# Redesigning a nanobody against a LysR family regulator

The target was a LysR family transcriptional regulator from an unclassified Pseudomonas.

Target sequence: MDRLTSMLTFVKTVELESFIAAAAPLGCTPQAVAKLVRELEAHLGNCLLERTTRSQRLTPAGRAFLPHAKSILEQVQLTEALVDKYRQESIGDEISYQCKR

Starting nanobody, numbered sequentially along the chain: QVKLEESGGGLVQAGRSLRLSCAASEHLSLLRKIGWFRQAPGKERESVAVIYTFVDLTSYADSVKGRFTISRDNAKKTLYLQMNSLKPEDTAVYYCAAGPWFNPRGASWGQGTQVTVSS

Backbone model:
């Protein structure tokens, strides 16, 4: 399970207040959204969301975790933007050096 | 996936302005990356301007910096490109494109709108 994917899924589920609402913009099914959030919770050993009859609520652990998850995702996107800057300075559409696996 | 539809292209004299619009079927703030790309005849498609939506950071190609401005209206689900001081080399088909956060292999593209700049 990719930890960054599960964090993103959690953050978007909170922003949209629904597994169903988060699924389409994330490009996955509502079942996949719910599974990724549950896998994150299992890994952390704590529930981050609890369901009411009509909605989902942040638990105290979820409320504490959310700003840190957002900060991590922020740094990921800033790093992606930095790399794209160097791509614009490459010859043509290819990076001028090889990446190793 | 997200559907994108461009509008606002046309024929314009060099030195003038155009504003392109892109209507999206989803909230723009929920996409990872959205932007404008262009392809001139006989050339490869190139990035023009991009928004990284989580951090709200914009990036421009060097050839358009200071002349073009990307912006968005999240309430209208619309992305804009204001193109000022147009040059004949800006002539191209302009595409709106979006990359989702999850499963990013499937970038979504609009059908394109032609911009022609006459001297």

All structures and binding outcomes described here were computed, and none was measured.

## Trial 1: S29A, Y52N, S59Q

The binder received S29A in CDR1 and Y52N and S59Q in CDR2. The starting design, which served as the reference, could not be placed reliably on the target, so the old residues had no assignable partners. The variant underperformed in silico. Its placement was also uncertain, leaving no contacts to explain why.

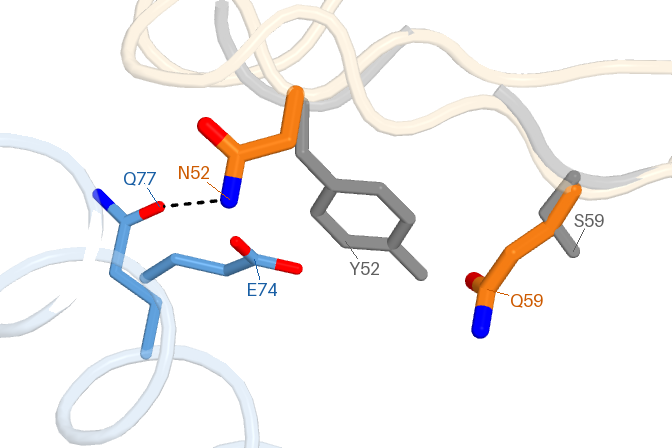
Y52N and S59Q with target E74 and Q77, the old binder overlaid on the new pose (old side chains gray, new ones orange, target residues blue). The close-ups each come from a single predicted structure, whose polar contacts are dashed; the text follows the consensus of the predictions, so the two can differ.

## Trial 2: L30P, R32N, Y52L

L30P restricted the CDR1 backbone, R32N removed a positive charge, and Y52L replaced an aromatic ring, all at positions without known partners. The combination was predicted to be damaging. No credible binding mode emerged.

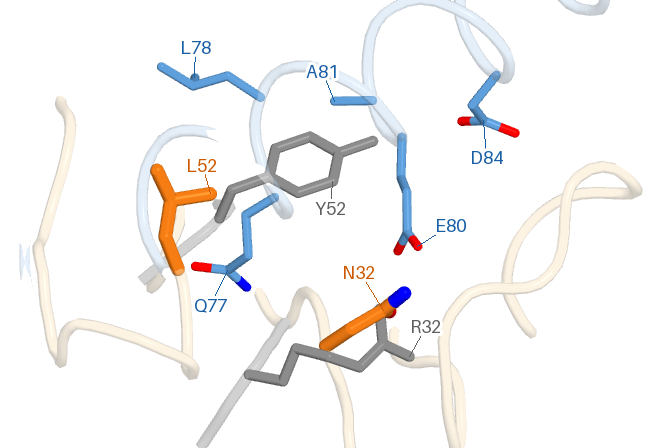
Y52L and R32N with target Q77, L78, E80, A81 and D84.

## Trial 3: V55W, L57H, S59D

In CDR2, whose contacts were undefined, V55W added bulk, L57H a polar ring and S59D a negative charge. This design was predicted to bind worse, and its structure was too uncertain to suggest a cause.

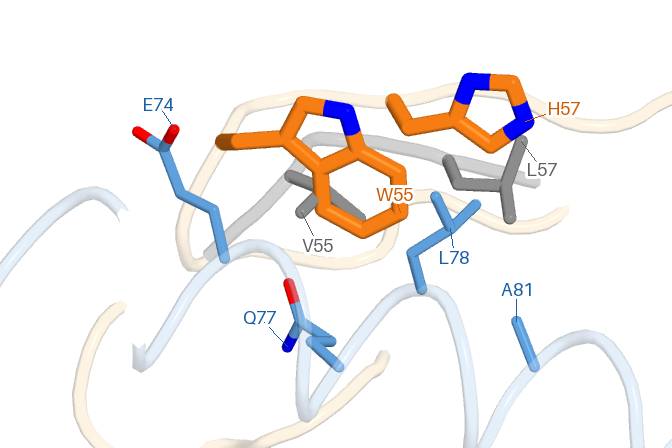
V55W and L57H with target E74, Q77, L78 and A81.

## Trial 4: Y52D, F54W, F102W

Three aromatic residues with unknown partners changed: Y52D introduced an acid, while F54W and, in CDR3, F102W enlarged the rings. Together they were predicted to destabilize the complex. The binder still lacked a dependable position.

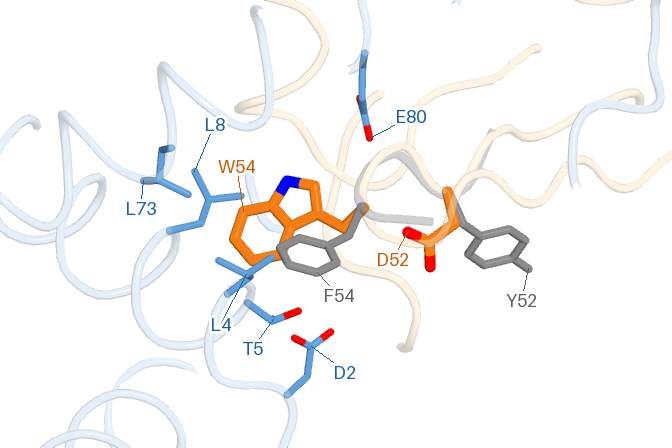
F54W and Y52D with target L4, T5, L8, L73 and E80, the old binder overlaid on the new pose.

## Trial 5: E26F, Y52T, W101Y

E26F exchanged an acid for an aromatic ring, and Y52T and W101Y shrank two large side chains. None of the original residues had established contacts. In silico, the variant underperformed the reference, with no trustworthy interface to interpret.

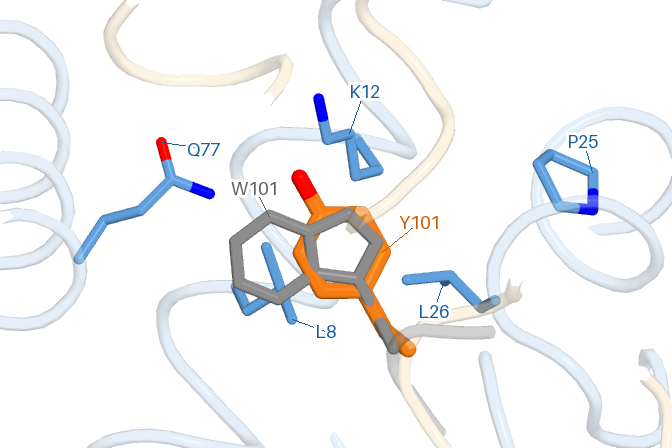
W101Y with target L8, K12, P25, L26 and Q77.

## Trial 6: W101L, F102G

W101L and F102G removed neighboring aromatic rings of undetermined role from CDR3. The pair was predicted to be damaging on this background. The docking remained ambiguous, and neither change was isolated.

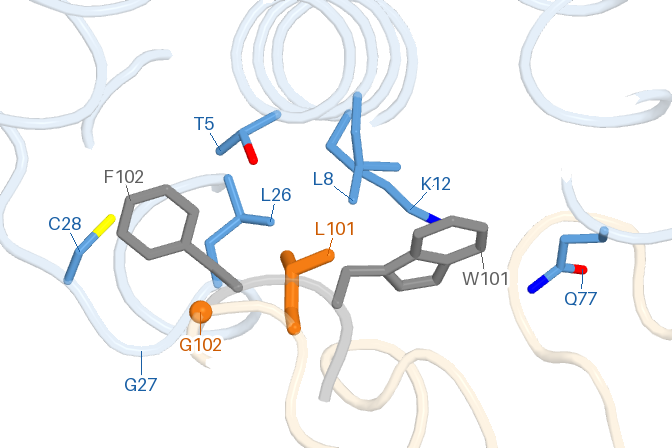
F102G and W101L with target T5, L8, K12, L26, G27 and C28.

## Trial 7: K33W, W101L, F102M

K33W put a large ring into CDR1, while W101L and F102M substituted nonaromatic hydrophobic groups in CDR3. What the old residues touched was unknown. The resulting nanobody was predicted to bind worse and again found no convincing site.

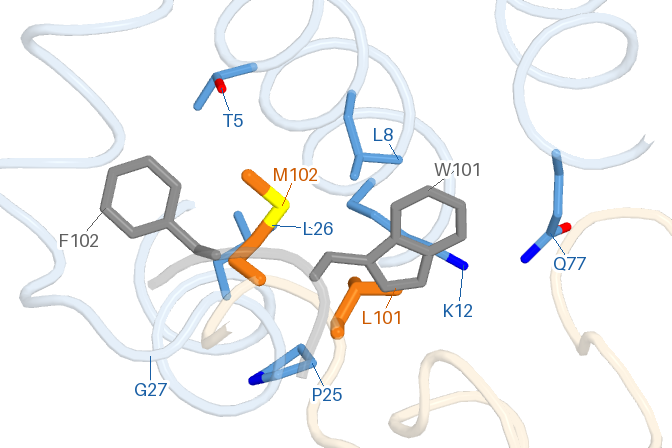
F102M and W101L with target T5, L8, K12, P25, L26 and G27.

## Trial 8: S29F, Y52L, S59A

S29F, Y52L and S59A each replaced a hydroxyl-bearing residue of unknown contacts with a nonpolar one. The set was predicted to destabilize the complex. The added hydrophobicity brought no clear binding mode.

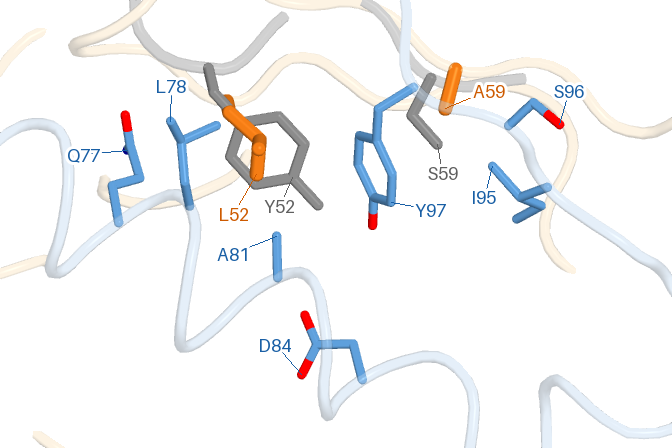
Y52L and S59A with target Q77, L78, A81, D84 and Y97.

## Trial 9: K33E, F102Y

At two positions with no assigned partners, K33E reversed a charge and F102Y added a hydroxyl. The design underperformed in silico. Its orientation was too doubtful to attribute this to any particular interaction.

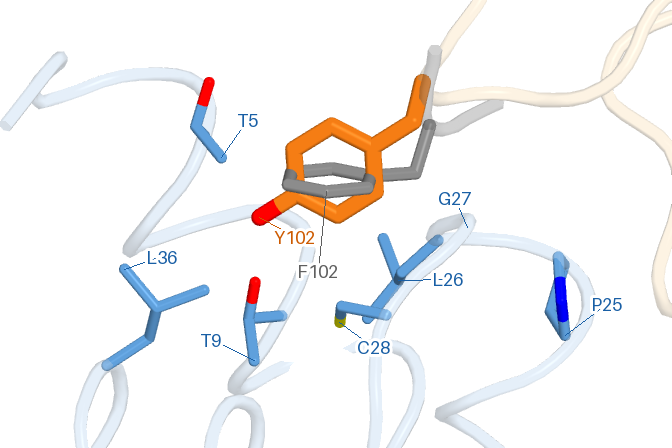
F102Y with target T5, T9, L26, C28 and L36.

## Trial 10: L30D, Y52T, S59Y

L30D placed an acid in CDR1, while Y52T and S59Y in effect moved a tyrosine along CDR2. The replaced residues had no defined contacts. Binding was predicted to be worse, with the placement still unresolved, so the starting design remained the reference.

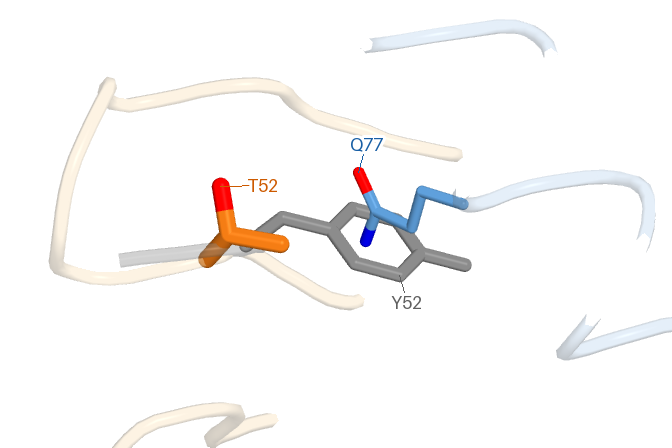
Y52T with target Q77, the old binder overlaid on the new pose.

## Trial 11: R32Y, P100L

R32Y exchanged a flexible cation for an aromatic ring in CDR1, and P100L removed a proline from CDR3. Neither old residue had identifiable partners. The changes were predicted to be advantageous, and this design became the reference.

An interface could now be read. Binder Y32 lay against target Q77, formed a hydrogen bond with it involving the backbone, and also hydrogen-bonded to target E80. Binder L100 only grazed target P25 and G27. Tyrosine plausibly suited this polar stretch of helix by offering both a flat surface and a hydroxyl, although freeing the CDR3 backbone may also have contributed.

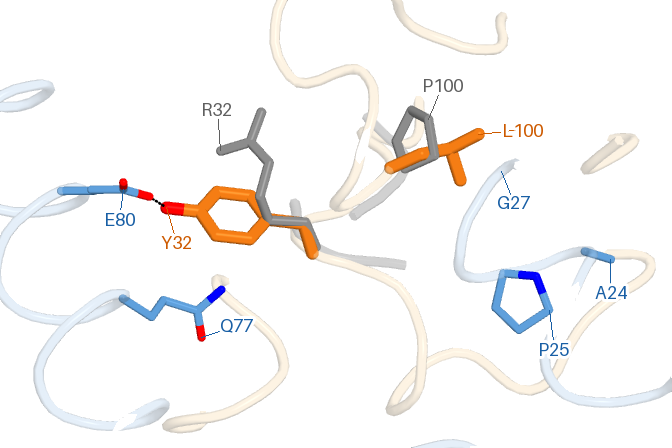
R32Y and P100L with target A24, P25, G27, Q77 and E80.

## Trial 12: L30H, F54L

L30H replaced a CDR1 leucine that rested against target K12, L16 and P25. F54L replaced a CDR2 ring that contacted target L73 and E74, at a position with a backbone hydrogen bond to target Q77. The variant was predicted to bind far better and became the reference.

Binder H30 retained target L16 and P25, and binder L54 kept all the phenylalanine's partners. In CDR3, L100 settled against target G27, and W101 gained a main-chain hydrogen bond with target P25. Because the new contacts arose away from the changed residues, the pair may have improved how the loops sat together.

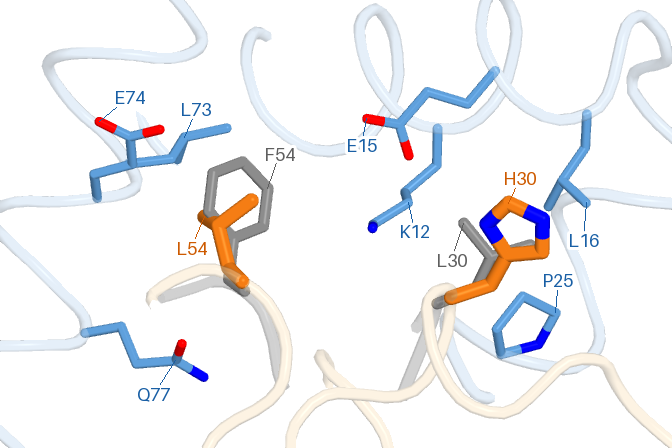
F54L and L30H with target K12, L16, P25, L73, E74 and Q77.

## Trial 13: L57V, G99D, W101L

L57V shortened a CDR2 residue that brushed target A81, and G99D added an acid at a CDR3 position with no persistent partner. W101L removed a ring that lay against target L8, K12 and L26, from the residue whose backbone bonded to target P25. The design outperformed the reference in silico and replaced it.

The binder shifted. Its L101 kept only target L8, its V57 lightly touched target L78 and A81, and its D99 stayed unengaged. Binder H30 gained a backbone hydrogen bond to target K12, Y32 reached target L8, and Y52 met target E80. The salt bridge from binder K33 to target D84 disappeared, as did contacts from L54 to target E74 and F102 to target L8. The smaller residue at 101 may have allowed a fit that outweighed these losses, but its effect was not isolated.

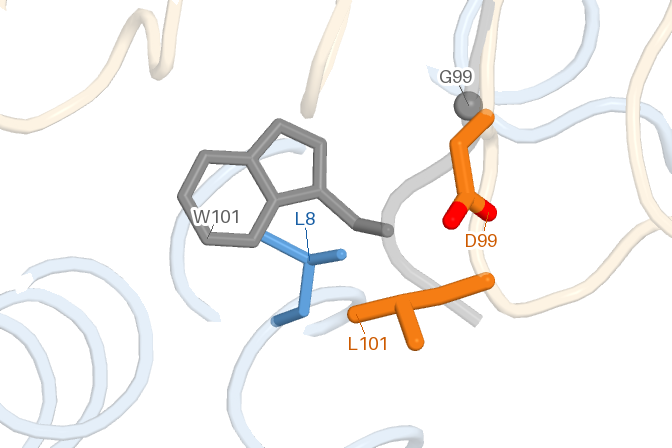
W101L and G99D with target L8, the old binder overlaid on the new pose.

## Trial 14: L28I, L31G, R105S

L31G removed a CDR1 side chain that leaned on target P25, while L28I and R105S altered residues without lasting target contacts. The combination was predicted to be severely damaging and was dropped.

Binder G31 merely skimmed target K12. Binder L101 gained target L26, but S59 lost its packing against target D84. Glycine probably cost both a nonpolar contact and some loop rigidity.

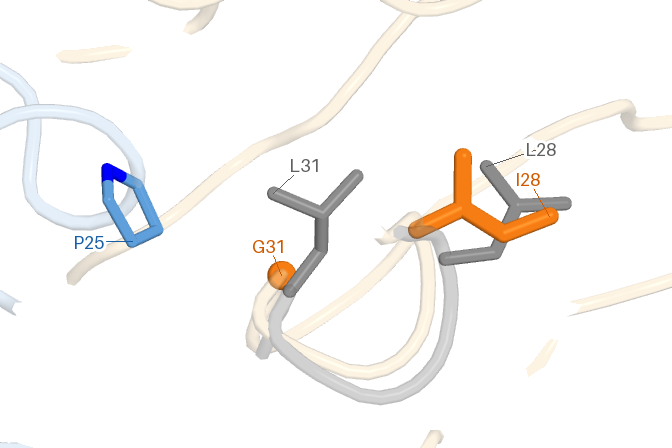
L31G and L28I with target P25.

## Trial 15: L31G, P104G

L31G again took away the leucine beside target P25, this time with P104G at a CDR3 position that had no regular partner. These changes were predicted to destabilize the complex greatly, and the reference stood.

The binder moved, leaving its G31 in faint contact with target Q77. Binder H30 traded target L16 and P25 for packing and a hydrogen bond with target E15. Binder Y32 lost target L8, and K33 approached the similarly charged target R87. The added glycines may have loosened the loops enough to displace them from the hydrophobic surface.

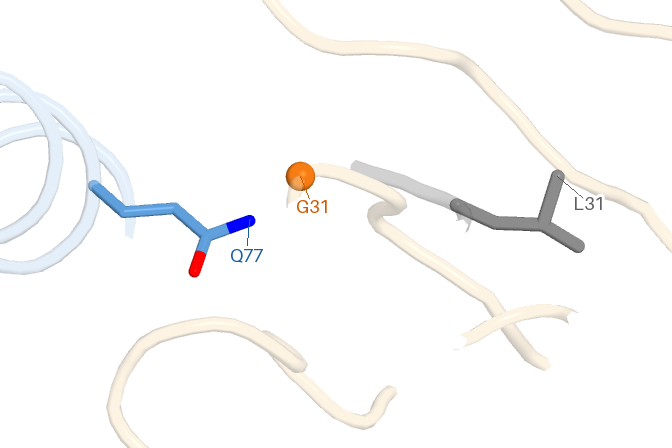
L31G with target Q77, the old binder overlaid on the new pose.

## Trial 16: L31I, Y32L

L31I moved the branch point of the side chain touching target P25. Y32L replaced the tyrosine that contacted target L8 and Q77 and hydrogen-bonded to target E80. The variant was predicted to bind worse and was not kept.

Binder I31 had no consistent partner. Binder L32 preserved target L8 and the backbone bond to Q77, but lost the Q77 packing and the E80 bond. Binder F102 also lost target T5. Hydrophobicity alone seemed insufficient here: leucine's shape at 31, tyrosine's ring and hydroxyl at 32, or both probably mattered.

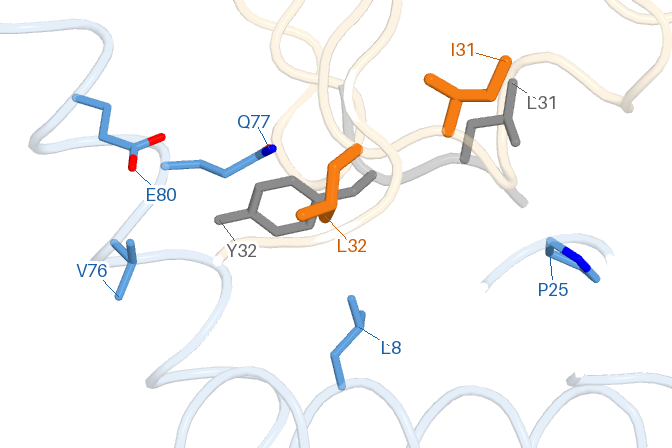
Y32L and L31I with target L8, P25, V76, Q77 and E80.

## Trial 17: L31G, R105S

L31G stripped the side chain facing target P25, and R105S shortened a CDR3 arginine that did not steadily engage the target. In silico, the design underperformed by a wide margin, leaving the reference unchanged.

The pose shifted, and binder G31 only brushed target K12. A large loss therefore did not require L28I. L31G was common to all three steep declines, making it the likeliest cause, although it was never tested alone.

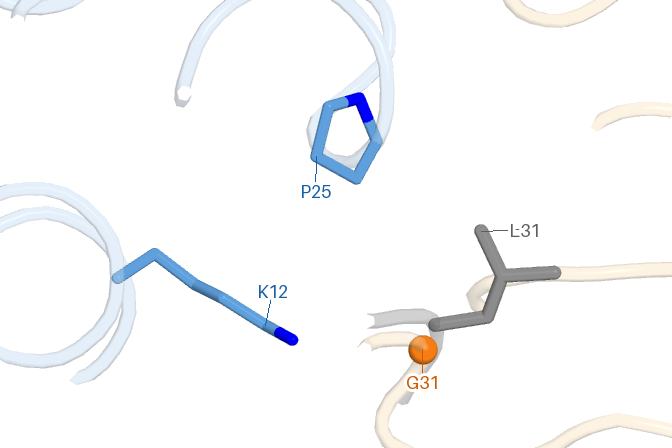
L31G with target K12 and P25.

## Trial 18: S29D, F102G, A107L

S29D put an acid where serine had grazed target K12. F102G deleted a ring lying against target T5, C28 and L36, and A107L enlarged a CDR3 residue without a stable partner. The set was predicted to stabilize the complex and was carried into the reference.

Binder G102 and N103 both formed main-chain hydrogen bonds with the backbone of target L26. Binder D29 touched target K12 only marginally, and binder L107 remained unengaged. Glycine may have let CDR3 approach the end of the target helix closely enough to exchange side-chain packing for backbone pairing, though the other changes could have contributed. W101L and F102G had been predicted to be damaging in trial 6, so their value apparently depended on the surrounding sequence.

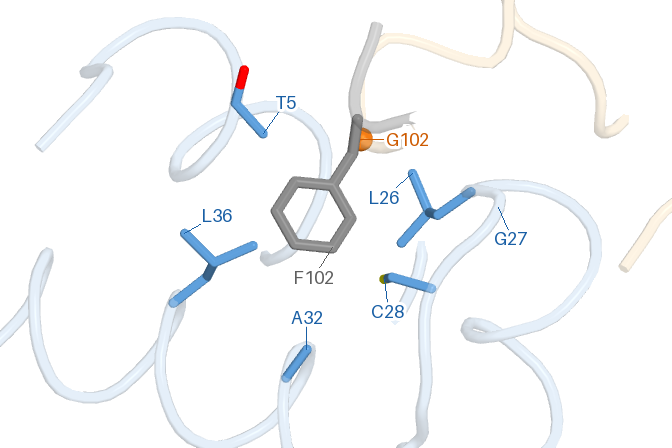
F102G with target T5, L26, G27, C28, A32 and L36.

## The final design

The design from trial 18 was the best overall, with a confidently modelled interface, and was predicted to bind far better than the start. It carried S29D, L30H, R32Y, F54L, L57V, G99D, P100L, W101L, F102G and A107L.

Final sequence: QVKLEESGGGLVQAGRSLRLSCAASEHLDHLYKIGWFRQAPGKERESVAVIYTLVDVTSYADSVKGRFTISRDNAKKTLYLQMNSLKPEDTAVYYCAADLLGNPRGLSWGQGTQVTVSS

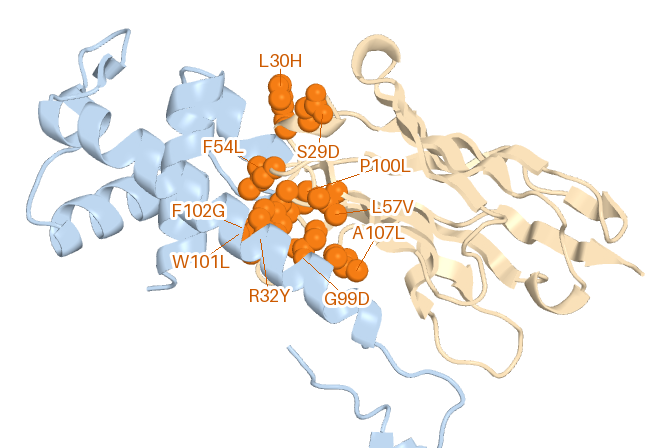
The final complex, with the target pale blue, the binder pale orange and side chains that differ from the start as orange spheres.

## What this target wants from a binder

Along the target helix from L73 to D84, the predictions favored nonpolar packing combined with hydrogen bonds. Target Q77 was the hub, with backbone hydrogen bonds from binder Y32, T53 and L54. Tyrosine suited binder positions 32 and 52, bonding to target E80 and D84 respectively, and the small, polar binder S59 also bonded to D84. Aliphatic binder L54 and V55 covered target L73 and L78.

Around target P25, the favored arrangement used binder E26, H30 and L31, with the histidine also reaching target K12 and L16. In CDR3, it used leucine at 100 against target L26 and G27, leucine at 101 against target L8, and glycine at 102, which joined N103 in pairing with the target backbone.

The predictions argued most strongly against glycine at binder position 31, and also against combining L31I with Y32L. Every variant replacing binder Y52 underperformed in silico, though none had a reliable structure. Since all changes came in groups, these preferences applied to combinations: a well-shaped leucine and tyrosine in CDR1, mixed polar and aliphatic groups in CDR2, and, once those were in place, smaller side chains at 101 and 102 in CDR3.